Nanobody variants against fowlpox virus protein FPV248

The target was the uncharacterized fowlpox virus protein FPV248: MEIKVESINNNFCKLSYEDIEIIMMKENEYINATRLCSSRGRDILDWMSKESSVELINELDRINRSCNDYYDYRGIVLNVVSDSETSELYVHRDLILHISHWISPLFSLKVVKFINSYIQDSYQLEYELIHKKSLMDQLKEIILLNDDNNM

The starting nanobody, numbered sequentially along its chain, was: QVQLVETGGGLVQPGGSLRLSCTASGFTFSYYTMNWVRQAPGKGLEWLSLISYDGSYTSYADSVKGRFTISRDNAKNTLYLQMNSLQPDDTAVYFCARLIYLFDNNPLEGLDHWGQGTQVTVSS

Here is the predicted structure of the unmutated complex.
């Protein structure tokens, strides 16, 4: 099972895994929660109306407001006005599992597999870049030694 | 049951001051951004001000900025609006309202529960 990543435009991309499609903002990796919910016959506003959800959003807000290195922080839930495919409510990525579990436990299991696959691909790429960099350092040493010998 | 009850309205002379209160029950008040909205006779709804759930952020409509001050006391489940320098144009029914989220840059659409309102009349 592989994740497909497709750019929609300069600001948005689409992540696909099996029968799940997730629209994400490139800048901050916020997830289109309106579409996540509507694709499963649910309404994000119903989830947001629960006090447990409000408590969670407020706690994330407190954590994220103290981060000066984050992009221009605009809140945990963003109302995005753009094309019809990319518009409406985006949420901080830490909320995706909570929303998915509310939709159903089975759906949340699929989303967990999606997230794990995404993390694994990113981790594997980092590992390969580290090994490639080490080989390039070794080759540079060999090249420098050859240049010294030719002098 | 979510309930919001406004008090403190009344008759006041131009240049006068009035303090409105909104008492909340049936929900965890300290979780929600709260708003003041007014409706003048024969007019539409006008958003006036909001204050974040923890009180750390406030915002005001240009029409009231500098004259009105929103505040909250989460221990008393109460929202306040201090209104100074009142003029006849401020005559309206004033509502407190609970925000769940801001949609399409229209603050009125994100308000899911409203009080019944309190009448403020400014006349000489």
């Amino acid at each position: 099972m592989e994740i497909k990543v497709e750019s929609i435009n300069n600001n948005f991309c689409k992540l696909s895994y099996e029968d799940i499609e997730i629209i994400m903002m490139k800048e901050n990796e916020y997830i289109n929660a309106t579409r996540l919910c509507s694709s499963r016959g649910r309404d994000i506003l119903d989830w947001m109306s629960k006090e447990s959800s409000v408590e969670l959003i407020n706690e994330l807000d407190r954590i994220n407001r103290s981060c000066n290195d984050y992009y221009d922080y605009r809140g945990i839930v963003l109302n995005v006005v753009s094309d019809s495919e990319t518009s409406e409510l985006y949420v901080h990525r830490d909320l995706i599992l909570h929303i998915s579990h509310w939709i159903s436990p089975l759906f949340s299991l699929k989303v967990v597999k999606f997230i794990n696959s995404y993390i694994q691909d990113s981790y594997q790429l980092e590992y390969e870049l580290i090994h490639k960099k080490s080989l390039m350092d070794q080759l540079k040493e060999i090249i420098l030694l050859n240049d010294d010998n030719n002098m | 049951q979510v309930q919001l009850v406004e008090t403190g309205g009344g008759l006041v002379q131009p240049g006068g001051s009035l303090r409105l209160s909104c008492t909340a029950s049936g929900f965890t008040f300290s979780y929600y951004t709260m708003n003041w909205v007014r409706q003048a006779p024969g007019k539409g709804l006008e958003w006036l001000s909001l204050i974040s759930y923890d009180g750390s952020y406030t915002s005001y409509a240009d029409s009231v900025k500098g004259r009105f001050t929103i505040s909250r006391d989460n221990a008393k489940n109460t929202l306040y609006l201090q209104m100074n320098s009142l003029q006849p144009d401020d005559t309206a029914v004033y509502f407190c309202a609970r925000l769940i989220y801001l949609f399409d840059n229209n603050p009125l659409e994100g308000l899911d529960h409203w009080g019944q309102g309190t009448q403020v009349t400014v006349s000489s």

All structures and binding effects here were predicted by a model, and experiments might show something different.

1. The first round combined p.Tyr101Phe+p.Phe103Thr in the binder's CDR3. Tyr101 had touched target Met48 and Val77, hydrogen-bonding to the latter's backbone, while Phe103 had rested against target Leu45 and Leu89. The pair came out ahead in the prediction and became the incumbent. Phe101 now covered all these hydrophobic residues, Thr103 met target Asn79, and binder Asp104 gained a salt bridge to target Arg74. Phenylalanine probably suited the nonpolar patch, although neither replacement could be credited alone.

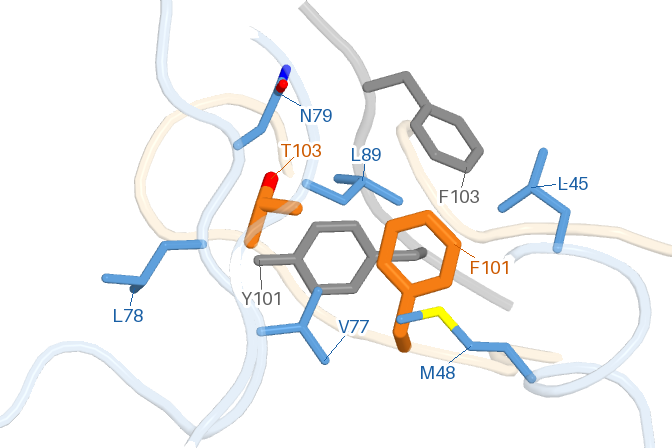
The p.Tyr101Phe+p.Phe103Thr sites, with old side chains gray, new ones orange, and target residues including Leu45, Met48, Asn79 and Leu89 blue. In every panel, a dashed line is a polar contact in that particular model; the discussion ignores those that don't recur across predictions.

2. The replacement p.Ile100Leu altered a CDR3 residue lying against target Met48, Ser49 and Val54. The variant ranked about level, and the incumbent stayed. Leu100 kept only Met48, and binder Thr103 lost contact with target Asn79. The similar size and hydrophobicity of the isomers may have made the exchange tolerable.

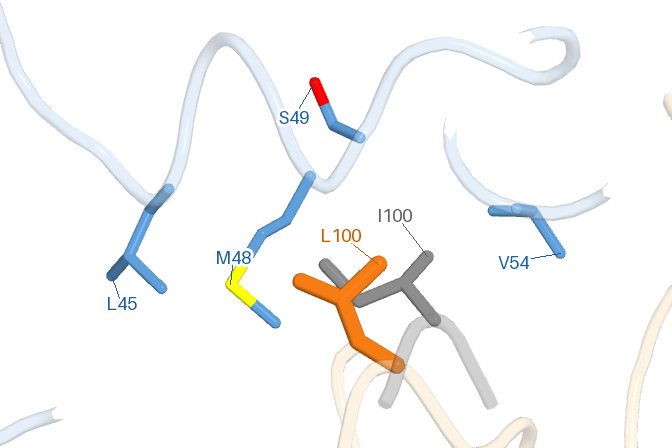
The p.Ile100Leu site beside target Leu45, Met48, Ser49 and Val54.

3. With p.Asp104Leu, CDR3 gave up the carboxylate that had paired with target Arg74. The predicted effect was positive, and the replacement was carried forward. Leu104 only grazed target Asn79, but the binder shifted, its Tyr53 gaining a hydrogen bond to target Asp61 and its Ser56 one to target Arg65. The benefit may have come from this repositioning more than from leucine's own contacts.

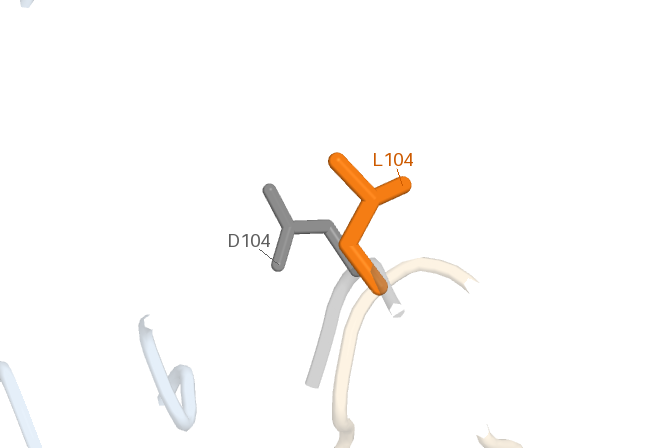
The p.Asp104Leu site, with the old binder laid onto the new pose.

4. This round joined p.Thr28Lys+p.Tyr53Glu. Thr28 in CDR1 had hydrogen-bonded to target Glu51; Tyr53 in CDR2 had lain along the target's helical Asn58, Asp61 and Arg62, with hydrogen bonds to Asp61 and the Asn58 backbone. The variant ranked far lower than the incumbent and could not be placed reliably on the target. Losing the ring and bringing a negative charge near Asp61 was a plausible cause, but the replacements were not separated.

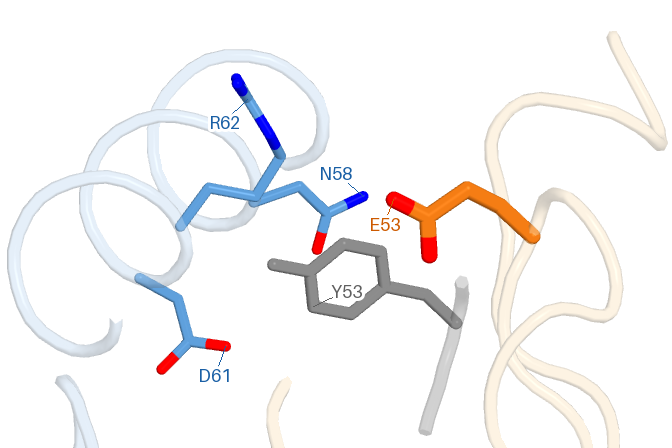
The p.Tyr53Glu site with target Asn58, Asp61 and Arg62.

5. In p.Thr103Ile, the outgoing threonine had both touched and hydrogen-bonded to Asn79, on a target strand. The change was computed to be strongly unfavorable. Ile103 still touched Asn79 but lacked the bond, and binder Phe101 lost contact with target Val77 and Asn79. Since both side chains are beta-branched, the missing hydroxyl and extra bulk were the likely causes.

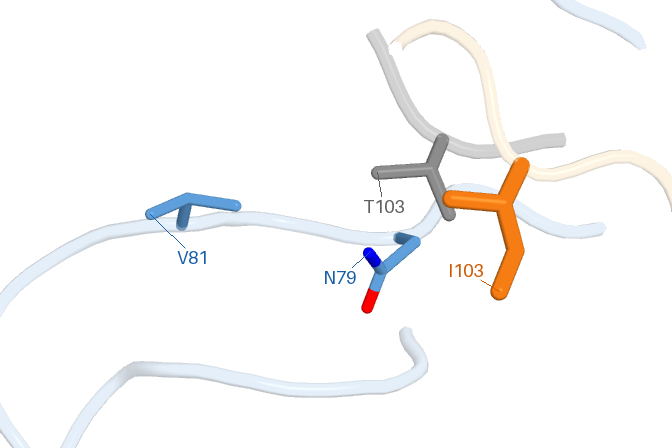
The p.Thr103Ile site near target Asn79 and Val81.

6. Binder Leu102 had leaned on target Arg74 and made main-chain hydrogen bonds with target Val77 and Asn79 before p.Leu102Pro. The predicted effect was neutral, leaving the incumbent in place. In a shifted pose, Pro102 touched Val77 and kept a backbone bond to Asn79. Proline has no amide hydrogen to donate, but new contacts, such as binder Leu104 against target Val81, may have compensated.

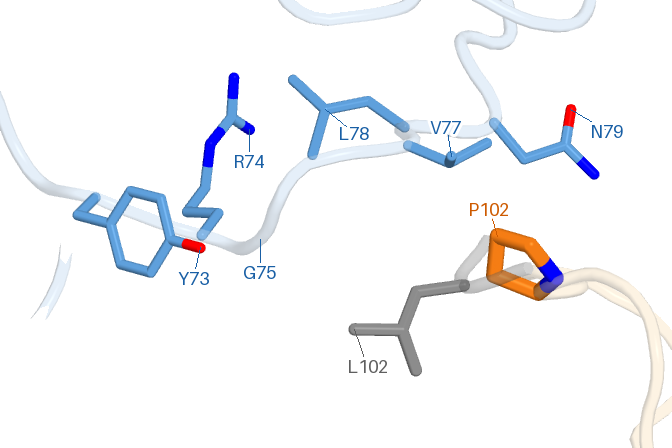
The p.Leu102Pro site among target residues including Arg74, Val77 and Asn79.

7. The replacement p.Ile100Val shortened a side chain that by now only brushed target Leu45 and Met48. It came out about even with the incumbent and was not retained. Val100 remained at the fringe of Met48, suggesting that the deleted carbon had contributed little.

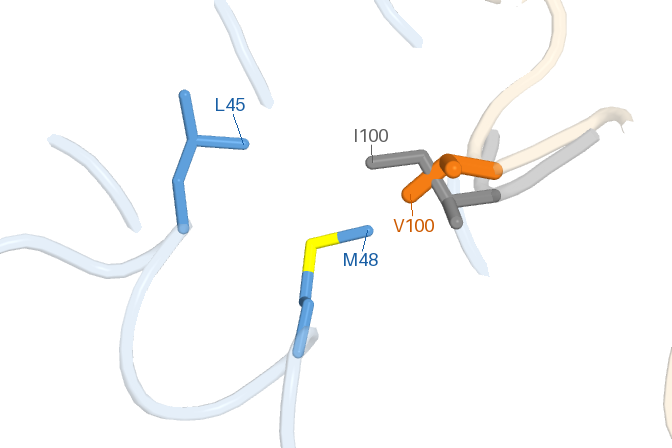
The p.Ile100Val site beside target Leu45 and Met48.

8. Next, p.Ile100Leu was tried in the binder carrying Leu104, where Ile100 made only glancing contact with target Leu45 and Met48. It ranked slightly higher and became the incumbent. Leu100 settled against Met48 and binder Leu104 reached target Leu78, although binder Phe101 lost target Val77. Given the neutral result in round 2, the small advantage of leucine's branching apparently depended on the surrounding loop and pose.

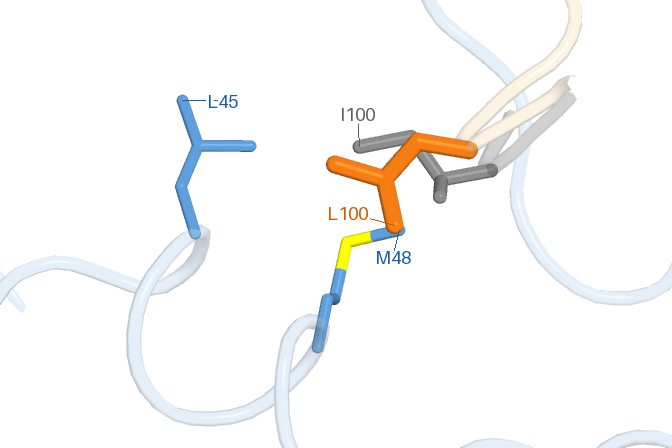
The p.Ile100Leu site with target Leu45 and Met48.

9. With p.Phe101Gly, the binder shed a ring that had nestled among target Leu45, Met48, Asn79 and Leu89. The variant came out behind in the prediction. Gly101 scarcely reached target Met48 and Val77, and the pose moved. Binder Leu102 took up contacts with Met48 and Leu89, but presumably could not make up for the broad aromatic surface.

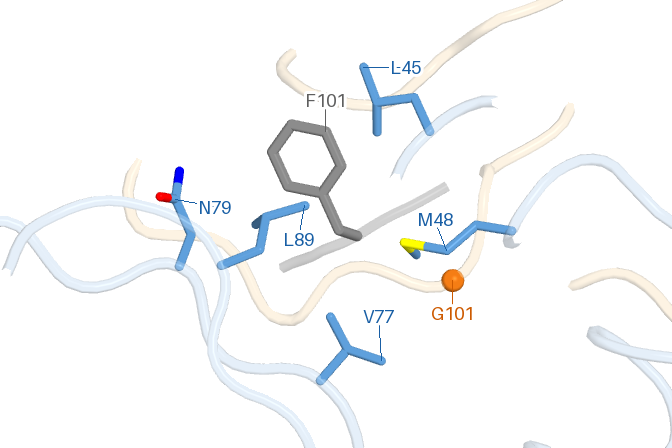
The p.Phe101Gly site amid target Leu45, Met48, Val77, Asn79 and Leu89.

10. The replacement p.Thr103Ile returned, now alongside binder Leu100, removing the threonine that hydrogen-bonded to target Asn79. Its predicted effect was negative. Ile103 touched Asn79 without bonding to it, while Leu100 gained contacts with target Leu45 and Ser49. Extra packing nearby seemed not to offset the lost polar interaction.

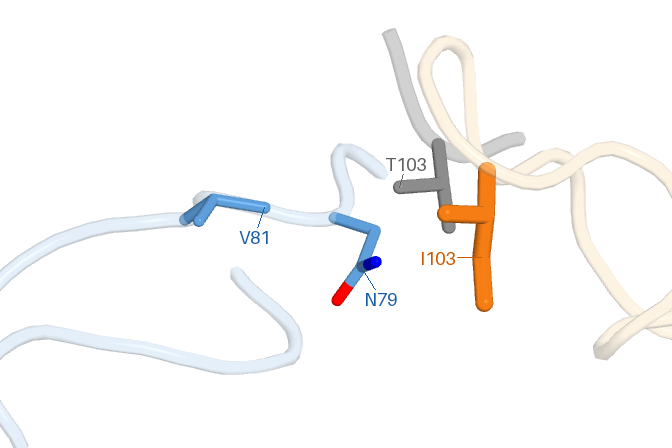
The p.Thr103Ile site beside target Asn79 and Val81.

11. In p.Thr103Ile+p.Leu104Asp, the old threonine had bonded to target Asn79 and the old leucine had touched target Leu78. Together the replacements were computed to be unfavorable. Ile103 kept only packing contact with Asn79, while Asp104 touched Leu78 and hydrogen-bonded to the target backbone at Val77 and Asn79. The pose shifted, and binder Tyr53 traded its bonds to target Asn58 and Asp61 for bonding to target Glu59. Because Ile103 alone had also ranked lower, the share due to Asp104 was unclear.

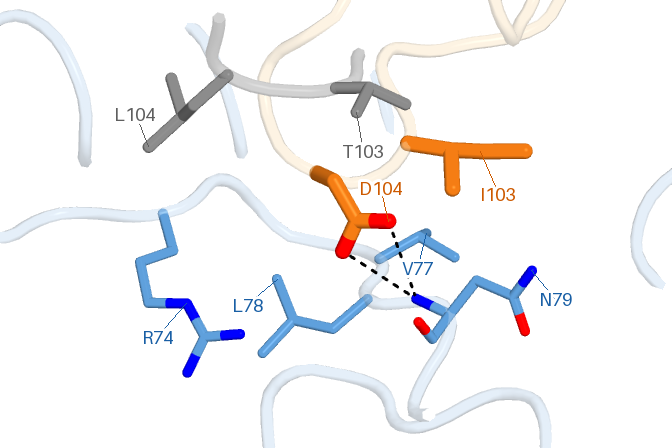
The p.Thr103Ile+p.Leu104Asp sites with target Arg74, Val77, Leu78 and Asn79, the old binder overlaid on the new pose.

12. The CDR1 replacement p.Tyr31Ile exchanged a residue that lay against target Glu51 and Glu55 and bonded through its backbone to target Asn58. The ranking hardly moved, and the incumbent was kept. Ile31 preserved those contacts and added target Val54, while a shift in pose cost binder Tyr53 its hold on target Asp61. An aromatic ring therefore seemed dispensable at position 31.

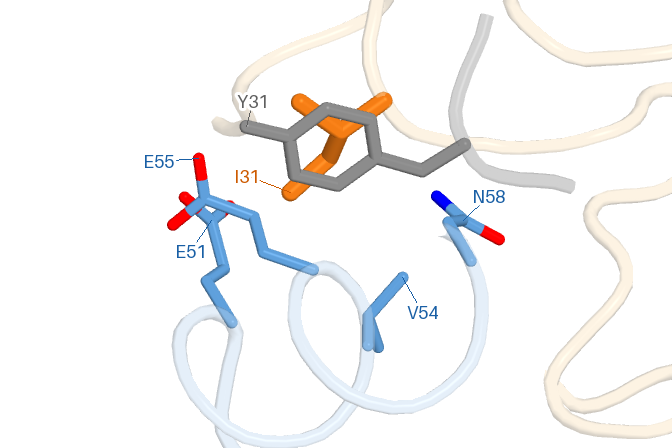
The p.Tyr31Ile site with target Glu51, Val54, Glu55 and Asn58.

13. At the neighboring position, p.Tyr32His put a smaller ring where tyrosine had touched target Glu51 and Val54. It came out slightly behind in the prediction. His32 retained only Val54, and binder Tyr53 and Asp54 lost their polar links to target Arg65. Histidine probably covered this helical surface less completely.

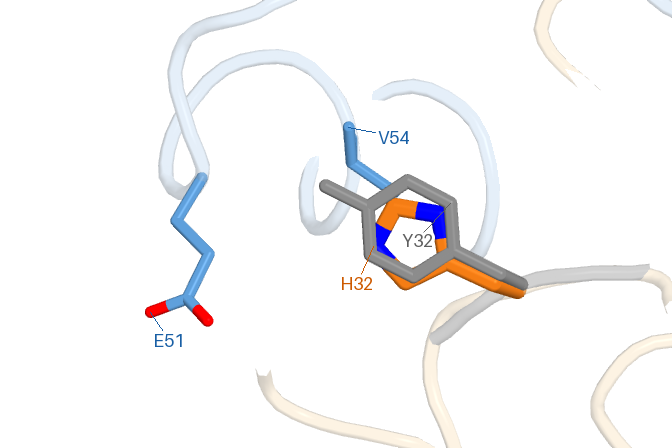
The p.Tyr32His site beside target Glu51 and Val54.

14. The replacement p.Thr103Phe restored the starting residue in place of the threonine bonded to target Asn79. This variant ranked lower than the incumbent. Phe103 touched Asn79 without a hydrogen bond and did not regain its original contacts with target Leu45 and Leu89. With binder Phe101 covering that patch, position 103 appeared better served by a small polar residue.

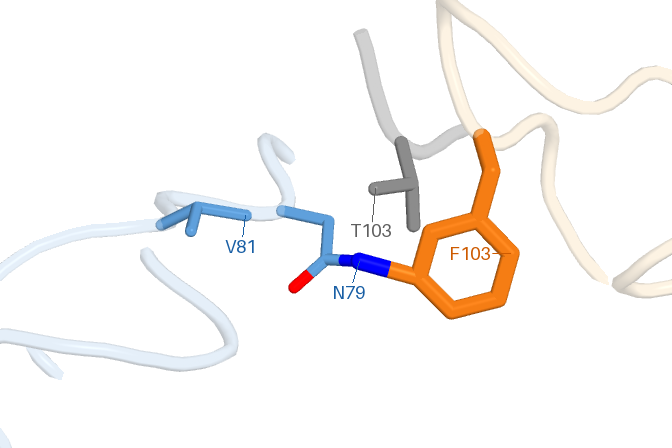
The p.Thr103Phe site near target Asn79 and Val81.

15. Before p.Tyr53Arg, the CDR2 tyrosine had spanned target Asn58, Asp61 and Arg62, hydrogen-bonding to the target's Asp61, Arg65 and Asn58 backbone. The predicted effect was strongly negative. No dependable pose emerged, so new contacts could not be assigned. A flexible cation may have been a poor substitute for the ring so near Arg62 and Arg65.

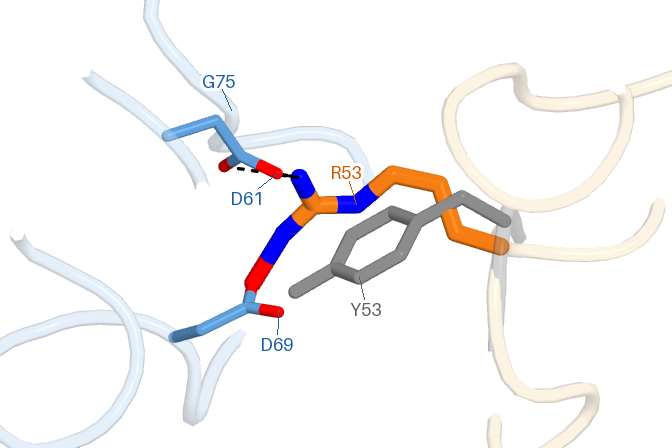
The p.Tyr53Arg site with target Asp61, Asp69 and Gly75, the old binder overlaid on the new pose.

16. With p.Tyr31Lys, a positive charge entered where the binder's ring had rested on target Glu51 and Glu55. The replacement was computed to be unfavorable. Lys31 formed salt bridges with both glutamates and kept the backbone bond to target Asn58, but the pose shifted and binder Tyr53 lost its bonds to target Asn58 and Asp61. Ile31 had brought similar losses without penalty, so the contacts did not explain the result; the cost of desolvating lysine was one possibility.

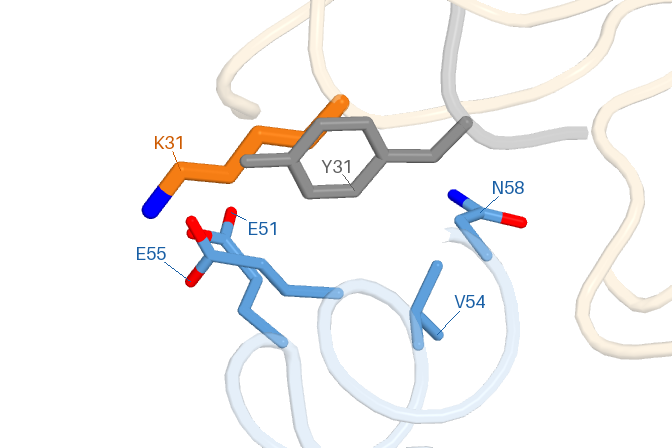
The p.Tyr31Lys site with target Glu51, Val54, Glu55 and Asn58.

17. The replacement p.Tyr32Asn swapped the ring lying against target Glu51 and Val54 for a short amide. It came out far behind in the prediction. Asn32 made no lasting contact with the target, and binder Tyr53 and Asp54 lost their links to target Arg65. The series from tyrosine through histidine to asparagine suggested that this position depended on a ring large enough to reach the helix.

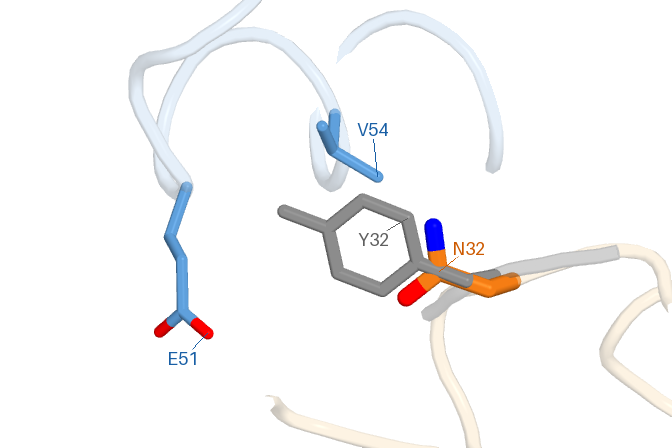
The p.Tyr32Asn site beside target Glu51 and Val54.

The best design overall was the incumbent from round 8, carrying p.Ile100Leu+p.Tyr101Phe+p.Phe103Thr+p.Asp104Leu. It ranked far higher than the start, and its interface was predicted with moderate confidence.

Its sequence was: QVQLVETGGGLVQPGGSLRLSCTASGFTFSYYTMNWVRQAPGKGLEWLSLISYDGSYTSYADSVKGRFTISRDNAKNTLYLQMNSLQPDDTAVYFCARLLFLTLNNPLEGLDHWGQGTQVTVSS

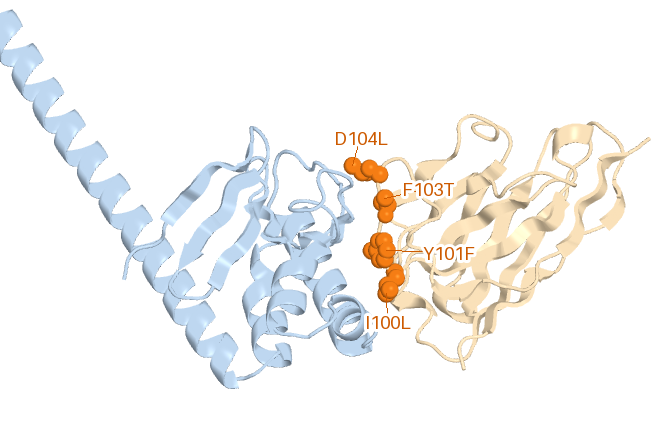
The whole final complex, with the target pale blue, the binder pale orange, and side chains differing from the start as orange spheres.

In CDR3, the predictions favored a nonpolar aromatic ring at binder position 101, against target Leu45, Met48 and Leu89, together with a small hydrogen-bonding threonine at 103 facing target Asn79. Leucine was preferred to aspartate at 104, even at the cost of a salt bridge. Position 100 accepted several aliphatic side chains, with a slight, context-dependent edge for leucine, and 102 bonded through its backbone and tolerated proline.

Along the target's helical surface, the predictions favored tyrosine at binder position 32, over target Glu51 and Val54, and at 53, between target Asn58 and Arg65. Binder Thr28, Asp54 and Ser56 added polar contacts that were not tested individually, while position 31 accepted tyrosine or isoleucine. The choices to avoid, according to the predictions, were charged residues at 53, lysine at 31, smaller side chains at 32, glycine at 101, and bulky hydrophobic residues at 103.